Student: What surface does this minibinder cover on its target, a resolvase/invertase-type recombinase catalytic domain-containing protein from Nocardia?

The target sequence is: MAEIALGYIRLDQSGSDHAGEERAIRALAERRGYREPEVLVVDRDALMPTLLLVQTIRRVGASVVIAPTREHIWTARRGLTEEVTVIVVAPEQVWERGHRWAPFGSSESGVGS

The starting binder, 74 residues long, is: SKKKKKKELIKGAKIMKKIFEKDMDKAIKLFLELLKKLGFDKYLPPGESEDQLKALLEEFIEEYANMSEEEEEQ

The predicted pose of the binder on its target:
């Protein structure tokens, strides 16, 4: 029925507005009809945040990850879209599960040049 | 210690960044060895595919290989 979303916030990308980011994630989830999401908040000094995120996705059975901005997920984006759809709130963008990113280490400008 | 582990992750990421273009299989092997050494292998689900390991390695390199000296000391 309703898909399971996981909120994701890296405190090293948040500044001081963690509560506002969490509210925005929950509002987006409600607008899109997701179940009330668990929100994973990763401490500024955590090591290997992408591994923790992937573990949590599988633990909760999430099919969607929602983050406040691209900066929270950018280093994890390739591993994430192997497993889930990724949504950022501001500006709102969606990368579906299976999204094809530019190859690692290659130019992002290869499209249509 | 966490600071010591961070330095090992950064050092490993820089090495793997230099290798992966020539020999991805070797870079993945070194990545897995580093994770086991530092106790992070417990976060990997069983049966992780080669594509998923490649993605995780690339993300690891992106996360750690370009850290500045200031970030290393935090």
């Amino acid at each position: 029925m309703a898909e399971i979303a996981l909120g994701y916030i890296r405190l090293d990308q948040s500044g001081s507005d963690h509560a506002g980011e969490e509210r925005a994630i929950r509002a987006l989830a409600e607008r899109r009809g997701y179940r009330e999401p668990e929100v994973l908040v990763v401490d500024r000094d955590a090591l290997m945040p992408t591994l923790l995120l992937v573990q949590t996705i599988r633990r909760v059975g999430a099919s969607v990850v929602i983050a406040p901005t691209r900066e929270h997920i950018w280093t994890a984006r390739r591993g994430l879209t192997e497993e889930v759809t990724v949504i950022v709130v501001a500006p709102e963008q969606v990368w579906e599960r299976g999204h094809r990113w530019a190859p690692f280490g290659s130019s992002e400008s290869g499209v249509g040049s | 210690s966490k600071k010591k582990k961070k330095k090992e992750l950064i050092k490993g990421a820089k090495i793997m960044k230099k290798i992966f273009e020539k020999d991805m299989d070797k870079a993945i092997k070194l990545f897995l060895e580093l994770l086991k050494k530092l106790g992070f292998d417990k976060y990997l689900p069983p049966g992780e595919s080669e594509d998923q390991l490649k993605a995780l390695l690339e993300e690891f390199i992106e996360e750690y290989a370009n850290m500045s000296e200031e970030e290393e000391e935090q």

Tutor: It covers a hydrophobic patch formed by the target's Leu47, Met48 and Leu51, a charged area including Arg58, Arg78, Glu82 and Glu83, and loop residues such as Thr75 and Phe104. All structures and binding changes here come from a model's assessment of each interface, not from measurement. Each mutant is built on and compared with the incumbent, the best design so far.

Student: In the binder's first helix, Lys2 forms a salt bridge with target Asp45 and rests against Leu47. Does K2L help, hurt, or make no difference?

Tutor: It hurts predicted binding. Leucine keeps the Leu47 contact but cannot pair with Asp45, which probably explains the loss. The starting design stays.

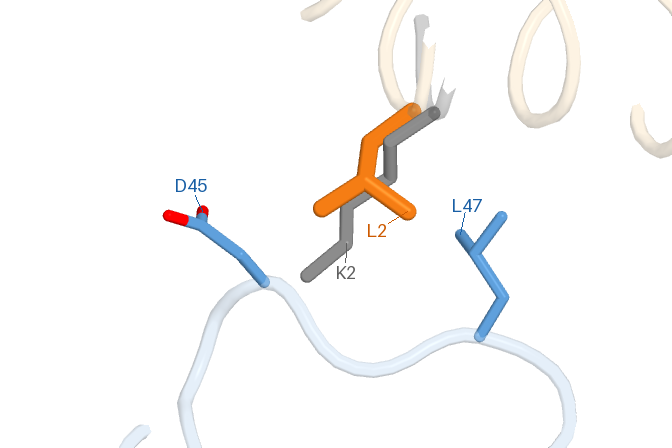
K2L is shown beside target Asp45 and Leu47, with the old side chain gray, the new one orange and target residues blue. The close-ups each come from a single predicted structure, whose polar contacts are dashed; the description keeps to bonds found in a majority of the models.

Student: Phe40, in a binder loop, lies against target Leu47 and Met48. True or false: F40V binds less tightly than the incumbent.

Tutor: True, it is predicted to bind less tightly. Valine only grazes those residues and target Leu51, so it seems too small to cover the patch.

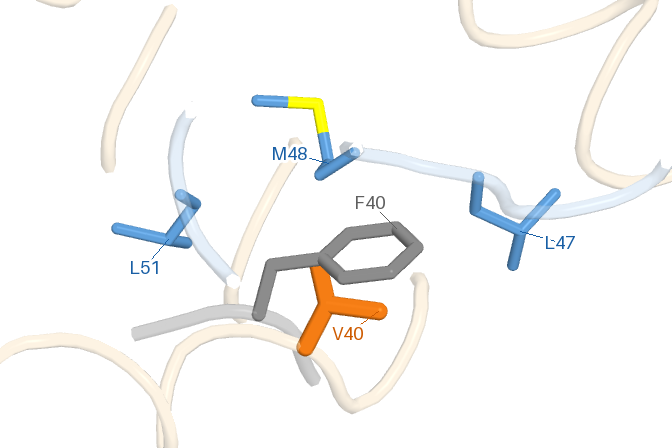
F40V is shown with target Leu47, Met48 and Leu51.

Student: The binder's Lys6, in the first helix, also leans on target Leu47. Is binding better after K6S, or not?

Tutor: No, it's predicted to be worse. Serine hardly reaches Leu47. Lysine's long carbon chain can serve as a hydrophobic surface, and that is probably what goes missing.

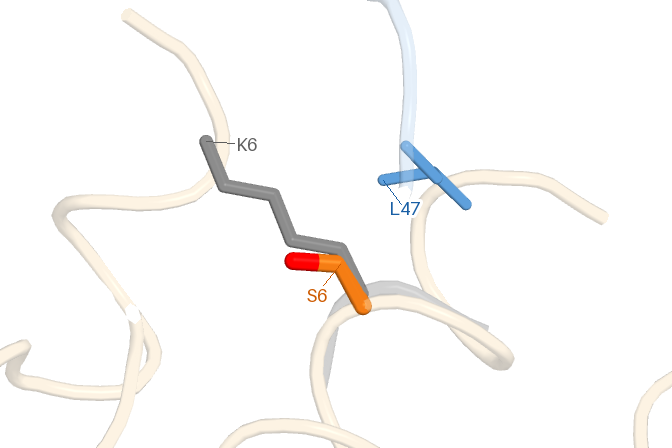
K6S is shown next to target Leu47.

Student: Further along that helix, Phe20 meets target Phe104. How would you rate F20A?

Tutor: Neutral in the model, so the incumbent stays. Alanine makes no stable contact with the target, suggesting that this pairing of rings contributes little.

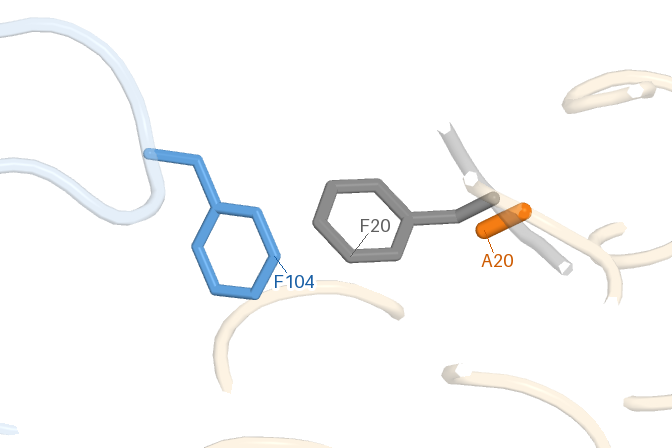
F20A is shown with target Phe104.

Student: Now take F40I with Q52N and A55E, both in the binder's third helix. Phe40 covers target Leu47 and Met48, Gln52 brushes target Val54, Gly79, Glu82 and Glu83, and Ala55 meets target Arg78. True or false: this mutant binds less tightly.

Tutor: True, and by a large predicted margin. The model cannot place the binder with confidence, so there are no contacts to interpret, and no single substitution can take the blame.

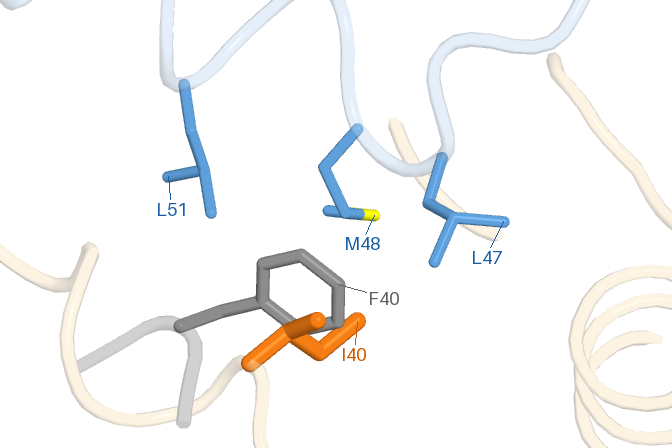
F40I is shown with target Leu47, Met48 and Leu51.

Student: The binder's loop residue Pro45 sits against target Arg58. Is binding better after P45K?

Tutor: Yes, predicted binding is far better, and this becomes the incumbent. Lysine still lies against Arg58, bringing two positive charges close, so the contacts don't explain the gain. Perhaps removing proline's backbone constraint lets the loop settle more comfortably.

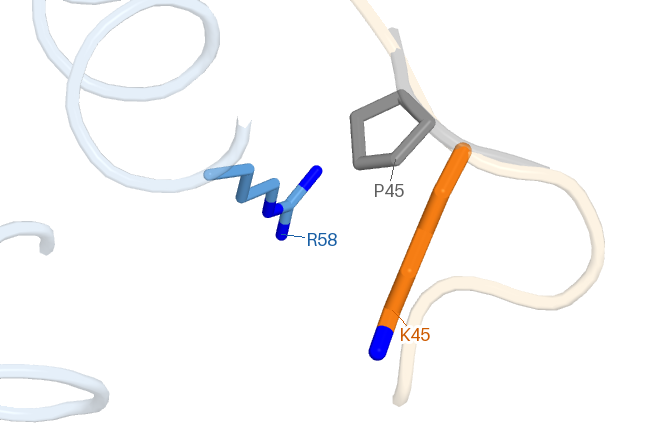
P45K is shown beside target Arg58.

Student: Asp51, in the binder's third helix, is near the like charge of target Glu82. Is D51K helpful, harmful or neutral?

Tutor: Neutral, by prediction, and it isn't kept. Lysine touches Glu82 and forms a salt bridge with it, but such pairs may barely repay the cost of taking charges away from water.

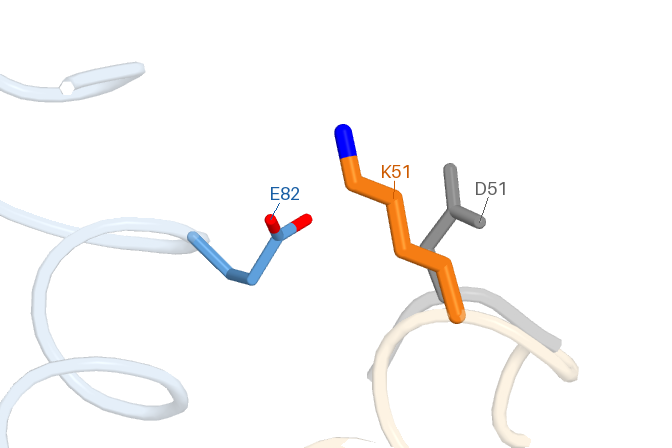
D51K is shown with target Glu82.

Student: Consider K45R, Q52M and E58L together. Binder Lys45 touches target Arg58. Gln52 now lies against target Gly79 and Glu82 and hydrogen-bonds to Glu83, while third-helix Glu58 meets target Phe104. True or false: binding weakens.

Tutor: False; it is predicted to tighten, and all three carry forward. Arg45 stays by target Arg58 and can form a salt bridge with Glu83. Met52 fits against target Val54, Gly79, Glu82 and Glu83, and Leu58 against target Arg78 and Phe104. Broader nonpolar contact may help, though the individual contributions can't be separated.

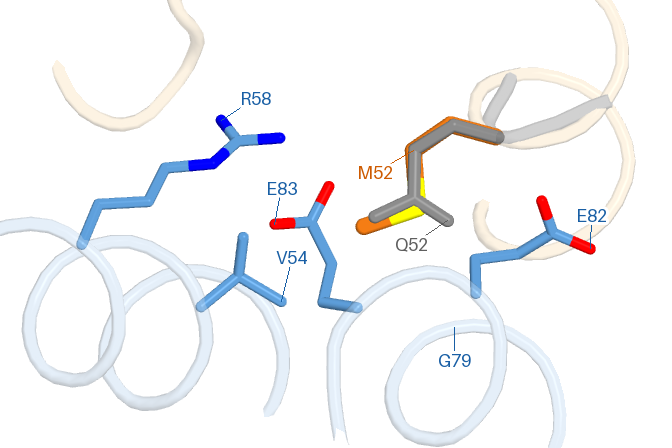
Q52M is shown among target Val54, Arg58, Gly79, Glu82 and Glu83.

Student: In the same binder helix, Glu59 touches target Thr75, Ala76 and Arg78, and hydrogen-bonds to the backbone of Arg77, Arg78 and Gly79. Does E59D improve binding, or not?

Tutor: It does in the model, giving a new incumbent. Aspartate keeps those contacts, except the bond to Arg77, and adds a salt bridge with Arg78. A shorter side chain may simply fit better this close to the target's backbone.

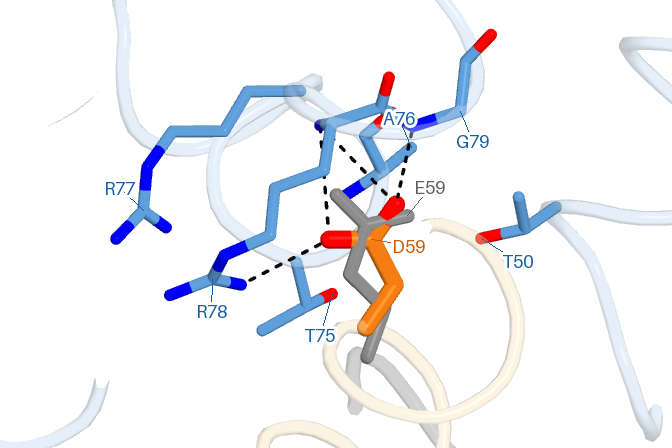
E59D is shown with target Thr50 and the stretch from Thr75 to Gly79.

Student: Rate K17E, L35A and R45K together. The binder's first-helix Lys17 has no lasting target contact, its second-helix Leu35 touches target Leu51, and its Arg45 lies against target Arg58.

Tutor: Predicted to be neutral, so none is kept. Glu17 and Ala35 make no consistent contact, while Lys45 sits much as arginine does. The Leu35 contact looks dispensable, unless opposing effects cancel.

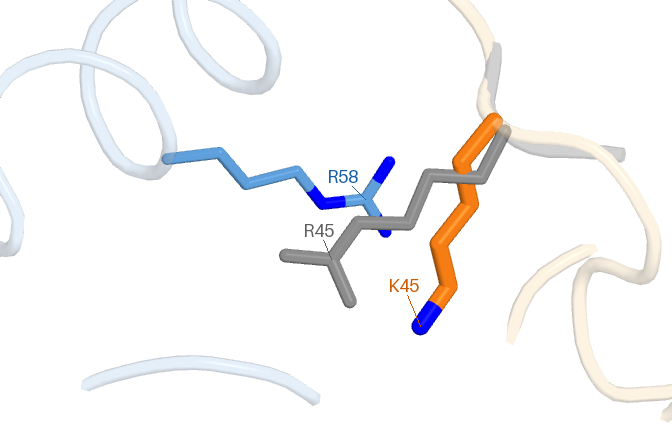
R45K is shown beside target Arg58.

Student: What about F40M, L44F and A55Q? Binder Phe40 covers target Leu47 and Met48, its loop neighbor Leu44 grazes target Leu51, and Ala55 meets target Arg78. True or false: the mutant binds less tightly.

Tutor: True, according to the prediction. Phe44 gains a firmer contact with Leu51, and Gln55 reaches target Glu82 as well as Arg78. However, Met40 loses Met48, and binder Leu35 loses Leu51. Disturbed packing over the hydrophobic patch may outweigh the additions.

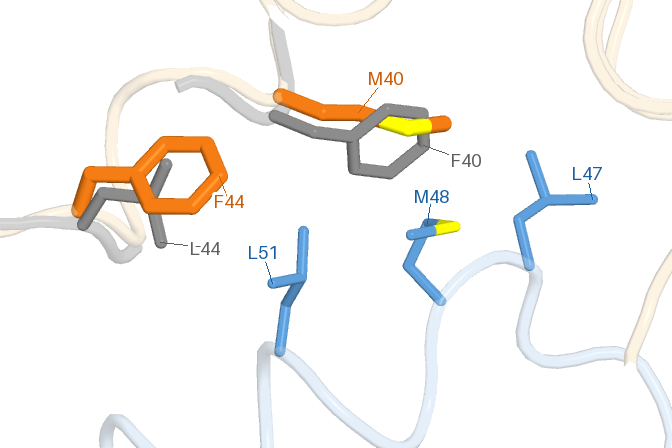
F40M and L44F are shown with target Leu47, Met48 and Leu51.

Student: Binder Asp59 has its backbone hydrogen bonds to target Arg78 and Gly79, plus the Arg78 salt bridge. Is binding better after D59A?

Tutor: Not better; it's predicted to be about unchanged, and Asp59 stays. Alanine gives up those interactions and touches target Thr50, while binder Glu63 gains contact with target Pro49. This suggests that aspartate's advantage over glutamate owes more to size than to the salt bridge.

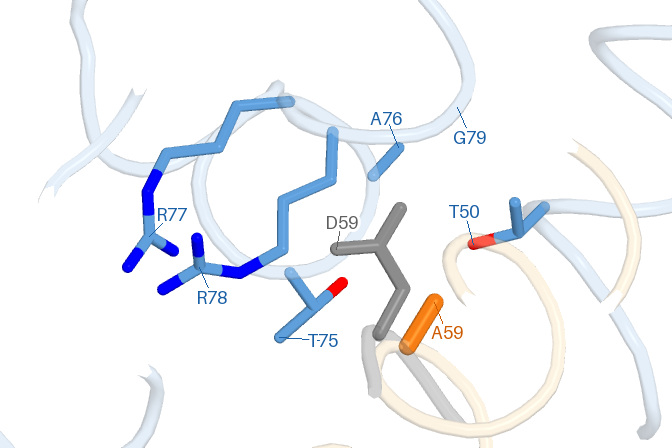
D59A is shown with target Thr50 and residues Thr75 through Gly79.

Student: In the binder's third helix, Asp51 is near target Glu82, Met52 covers target Val54, Gly79, Glu82 and Glu83, and Phe60 rests on target Met48. Do D51K, M52K and F60H together help, hurt, or do neither?

Tutor: They hurt predicted binding badly. Lys51 pairs with Glu82, Lys52 pairs with Glu83, and His60 touches target Met48, Thr50 and Leu51. But Lys52 loses Val54 and approaches the target's positive Arg58 and Arg97, while binder Leu9 and Leu35 come off the hydrophobic patch. Since D51K alone is neutral in an earlier design, replacing the two nonpolar side chains is the likelier cause.

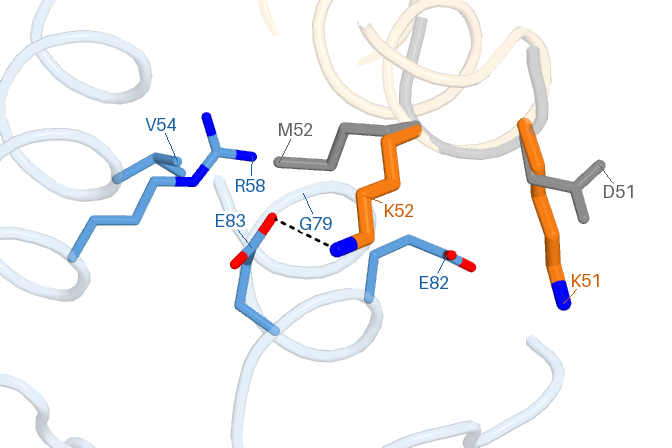
M52K and D51K are shown with target Val54, Arg58, Gly79, Glu82 and Glu83.

Student: Back to binder Phe40, over target Leu47 and Met48. True or false: F40Y binds less tightly than the incumbent.

Tutor: False; computed binding is roughly equal, and Phe40 stays. Tyrosine holds on to Met48, though not Leu47. Set beside valine's result, that suggests a large ring suits this position.

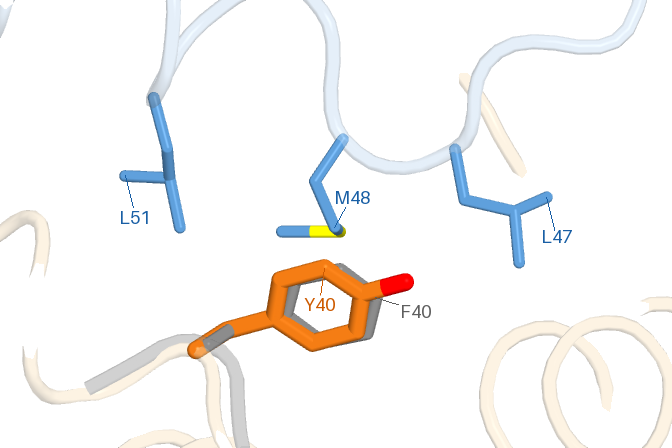
F40Y is shown with target Leu47, Met48 and Leu51.

Student: The binder's first-helix Lys5 touches target Leu47, Asp51 is near target Glu82, and Leu58 lies against target Arg78 and Phe104. Is binding better after K5R, D51N and L58A?

Tutor: No, it's expected to be about the same, so the incumbent stands. Arg5 and Ala58 keep the same partners, and Asn51 only skims Glu82. Leucine's bulk at binder position 58 seems unnecessary, at least in this combination.

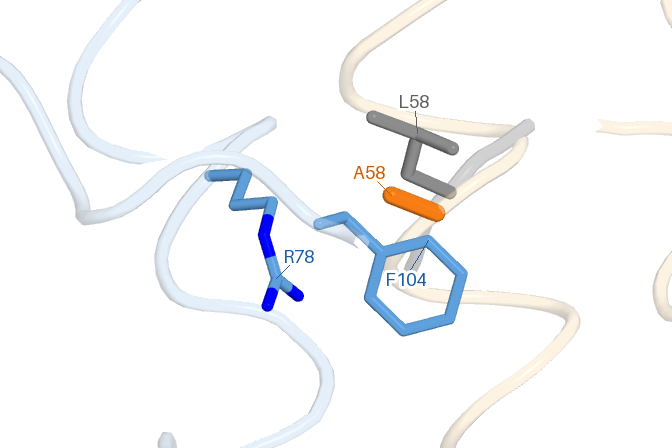
L58A is shown with target Arg78 and Phe104.

Student: Lys42, in the binder's loop, only brushes target Gln55. How does K42H rate?

Tutor: Neutral in the prediction, and it isn't adopted. Histidine makes the same glancing contact, so this position is probably too peripheral to matter much.

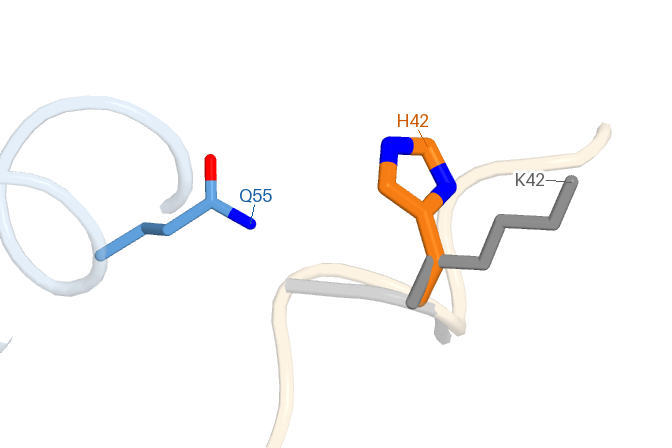
K42H is shown near target Gln55.

Student: Take R45T, A55D and D59Q. Binder Arg45 lies against target Arg58, Ala55 against target Arg78, and Asp59 bonds to target Arg78 and Gly79. True or false: binding is weaker.

Tutor: True, it's predicted to be far weaker. Thr45 scarcely reaches Arg58, and Asp55 keeps Arg78 but puts negative charge beside target Glu82. Gln59 touches target Thr75 and Ala76 without the backbone bonds or salt bridge. Lost packing, repulsion and a longer side chain at 59 could each contribute.

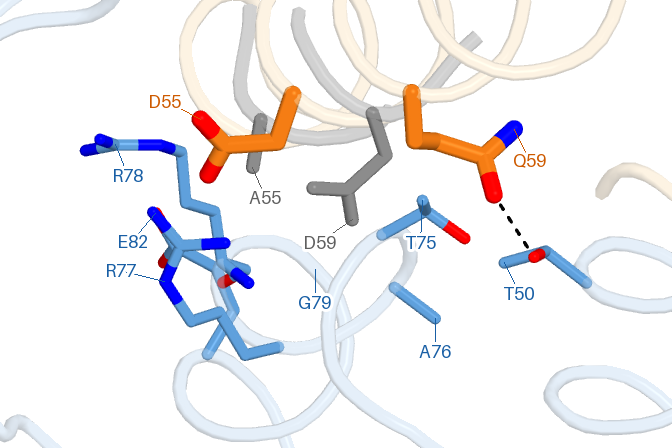
D59Q and A55D are shown with target Thr50, Thr75 through Gly79, and Glu82.

Student: Which design is best overall?

Tutor: The one carrying P45R, Q52M, E58L and E59D relative to the start. It has a confidently modelled interface and is predicted to bind far better than the starting design.

Its sequence is: SKKKKKKELIKGAKIMKKIFEKDMDKAIKLFLELLKKLGFDKYLRPGESEDMLKALLLDFIEEYANMSEEEEEQ

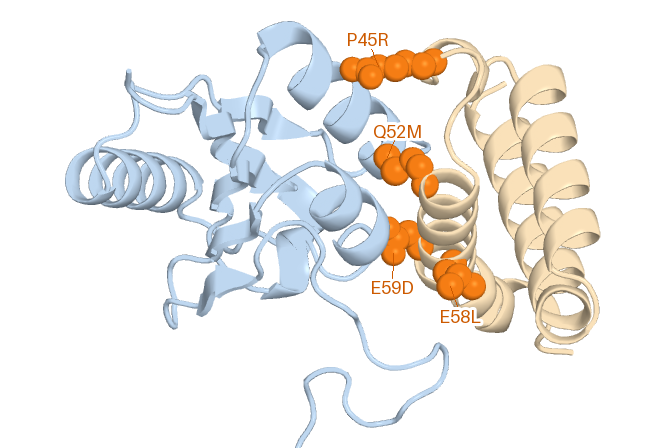
The final complex is shown with the target pale blue, the binder pale orange and the side chains that differ from the start as orange spheres.

Student: So what does this target want from a binder?

Tutor: The predictions favor keeping the target's Leu47, Met48 and Leu51 covered, with an aromatic ring at binder position 40 and long lysines at 2 and 6, the first also reaching target Asp45. Binder Leu9, Tyr43, Leu56, Phe60 and Tyr64 line that patch too, while Glu62 and Glu63 pair with target arginines, though none of these is tested alone.

They also favor lysine or arginine over proline at binder position 45, and a short side chain, aspartate or alanine, at 59. Methionine at 52 looks suitable, although that evidence comes only from combined substitutions.

They argue against shrinking binder residues 6 or 40 and, less certainly, against lysine at 52, histidine at 60, or larger polar residues in place of Ala55. An added salt bridge is no guarantee of better predicted binding here, especially when nonpolar packing is lost along with it.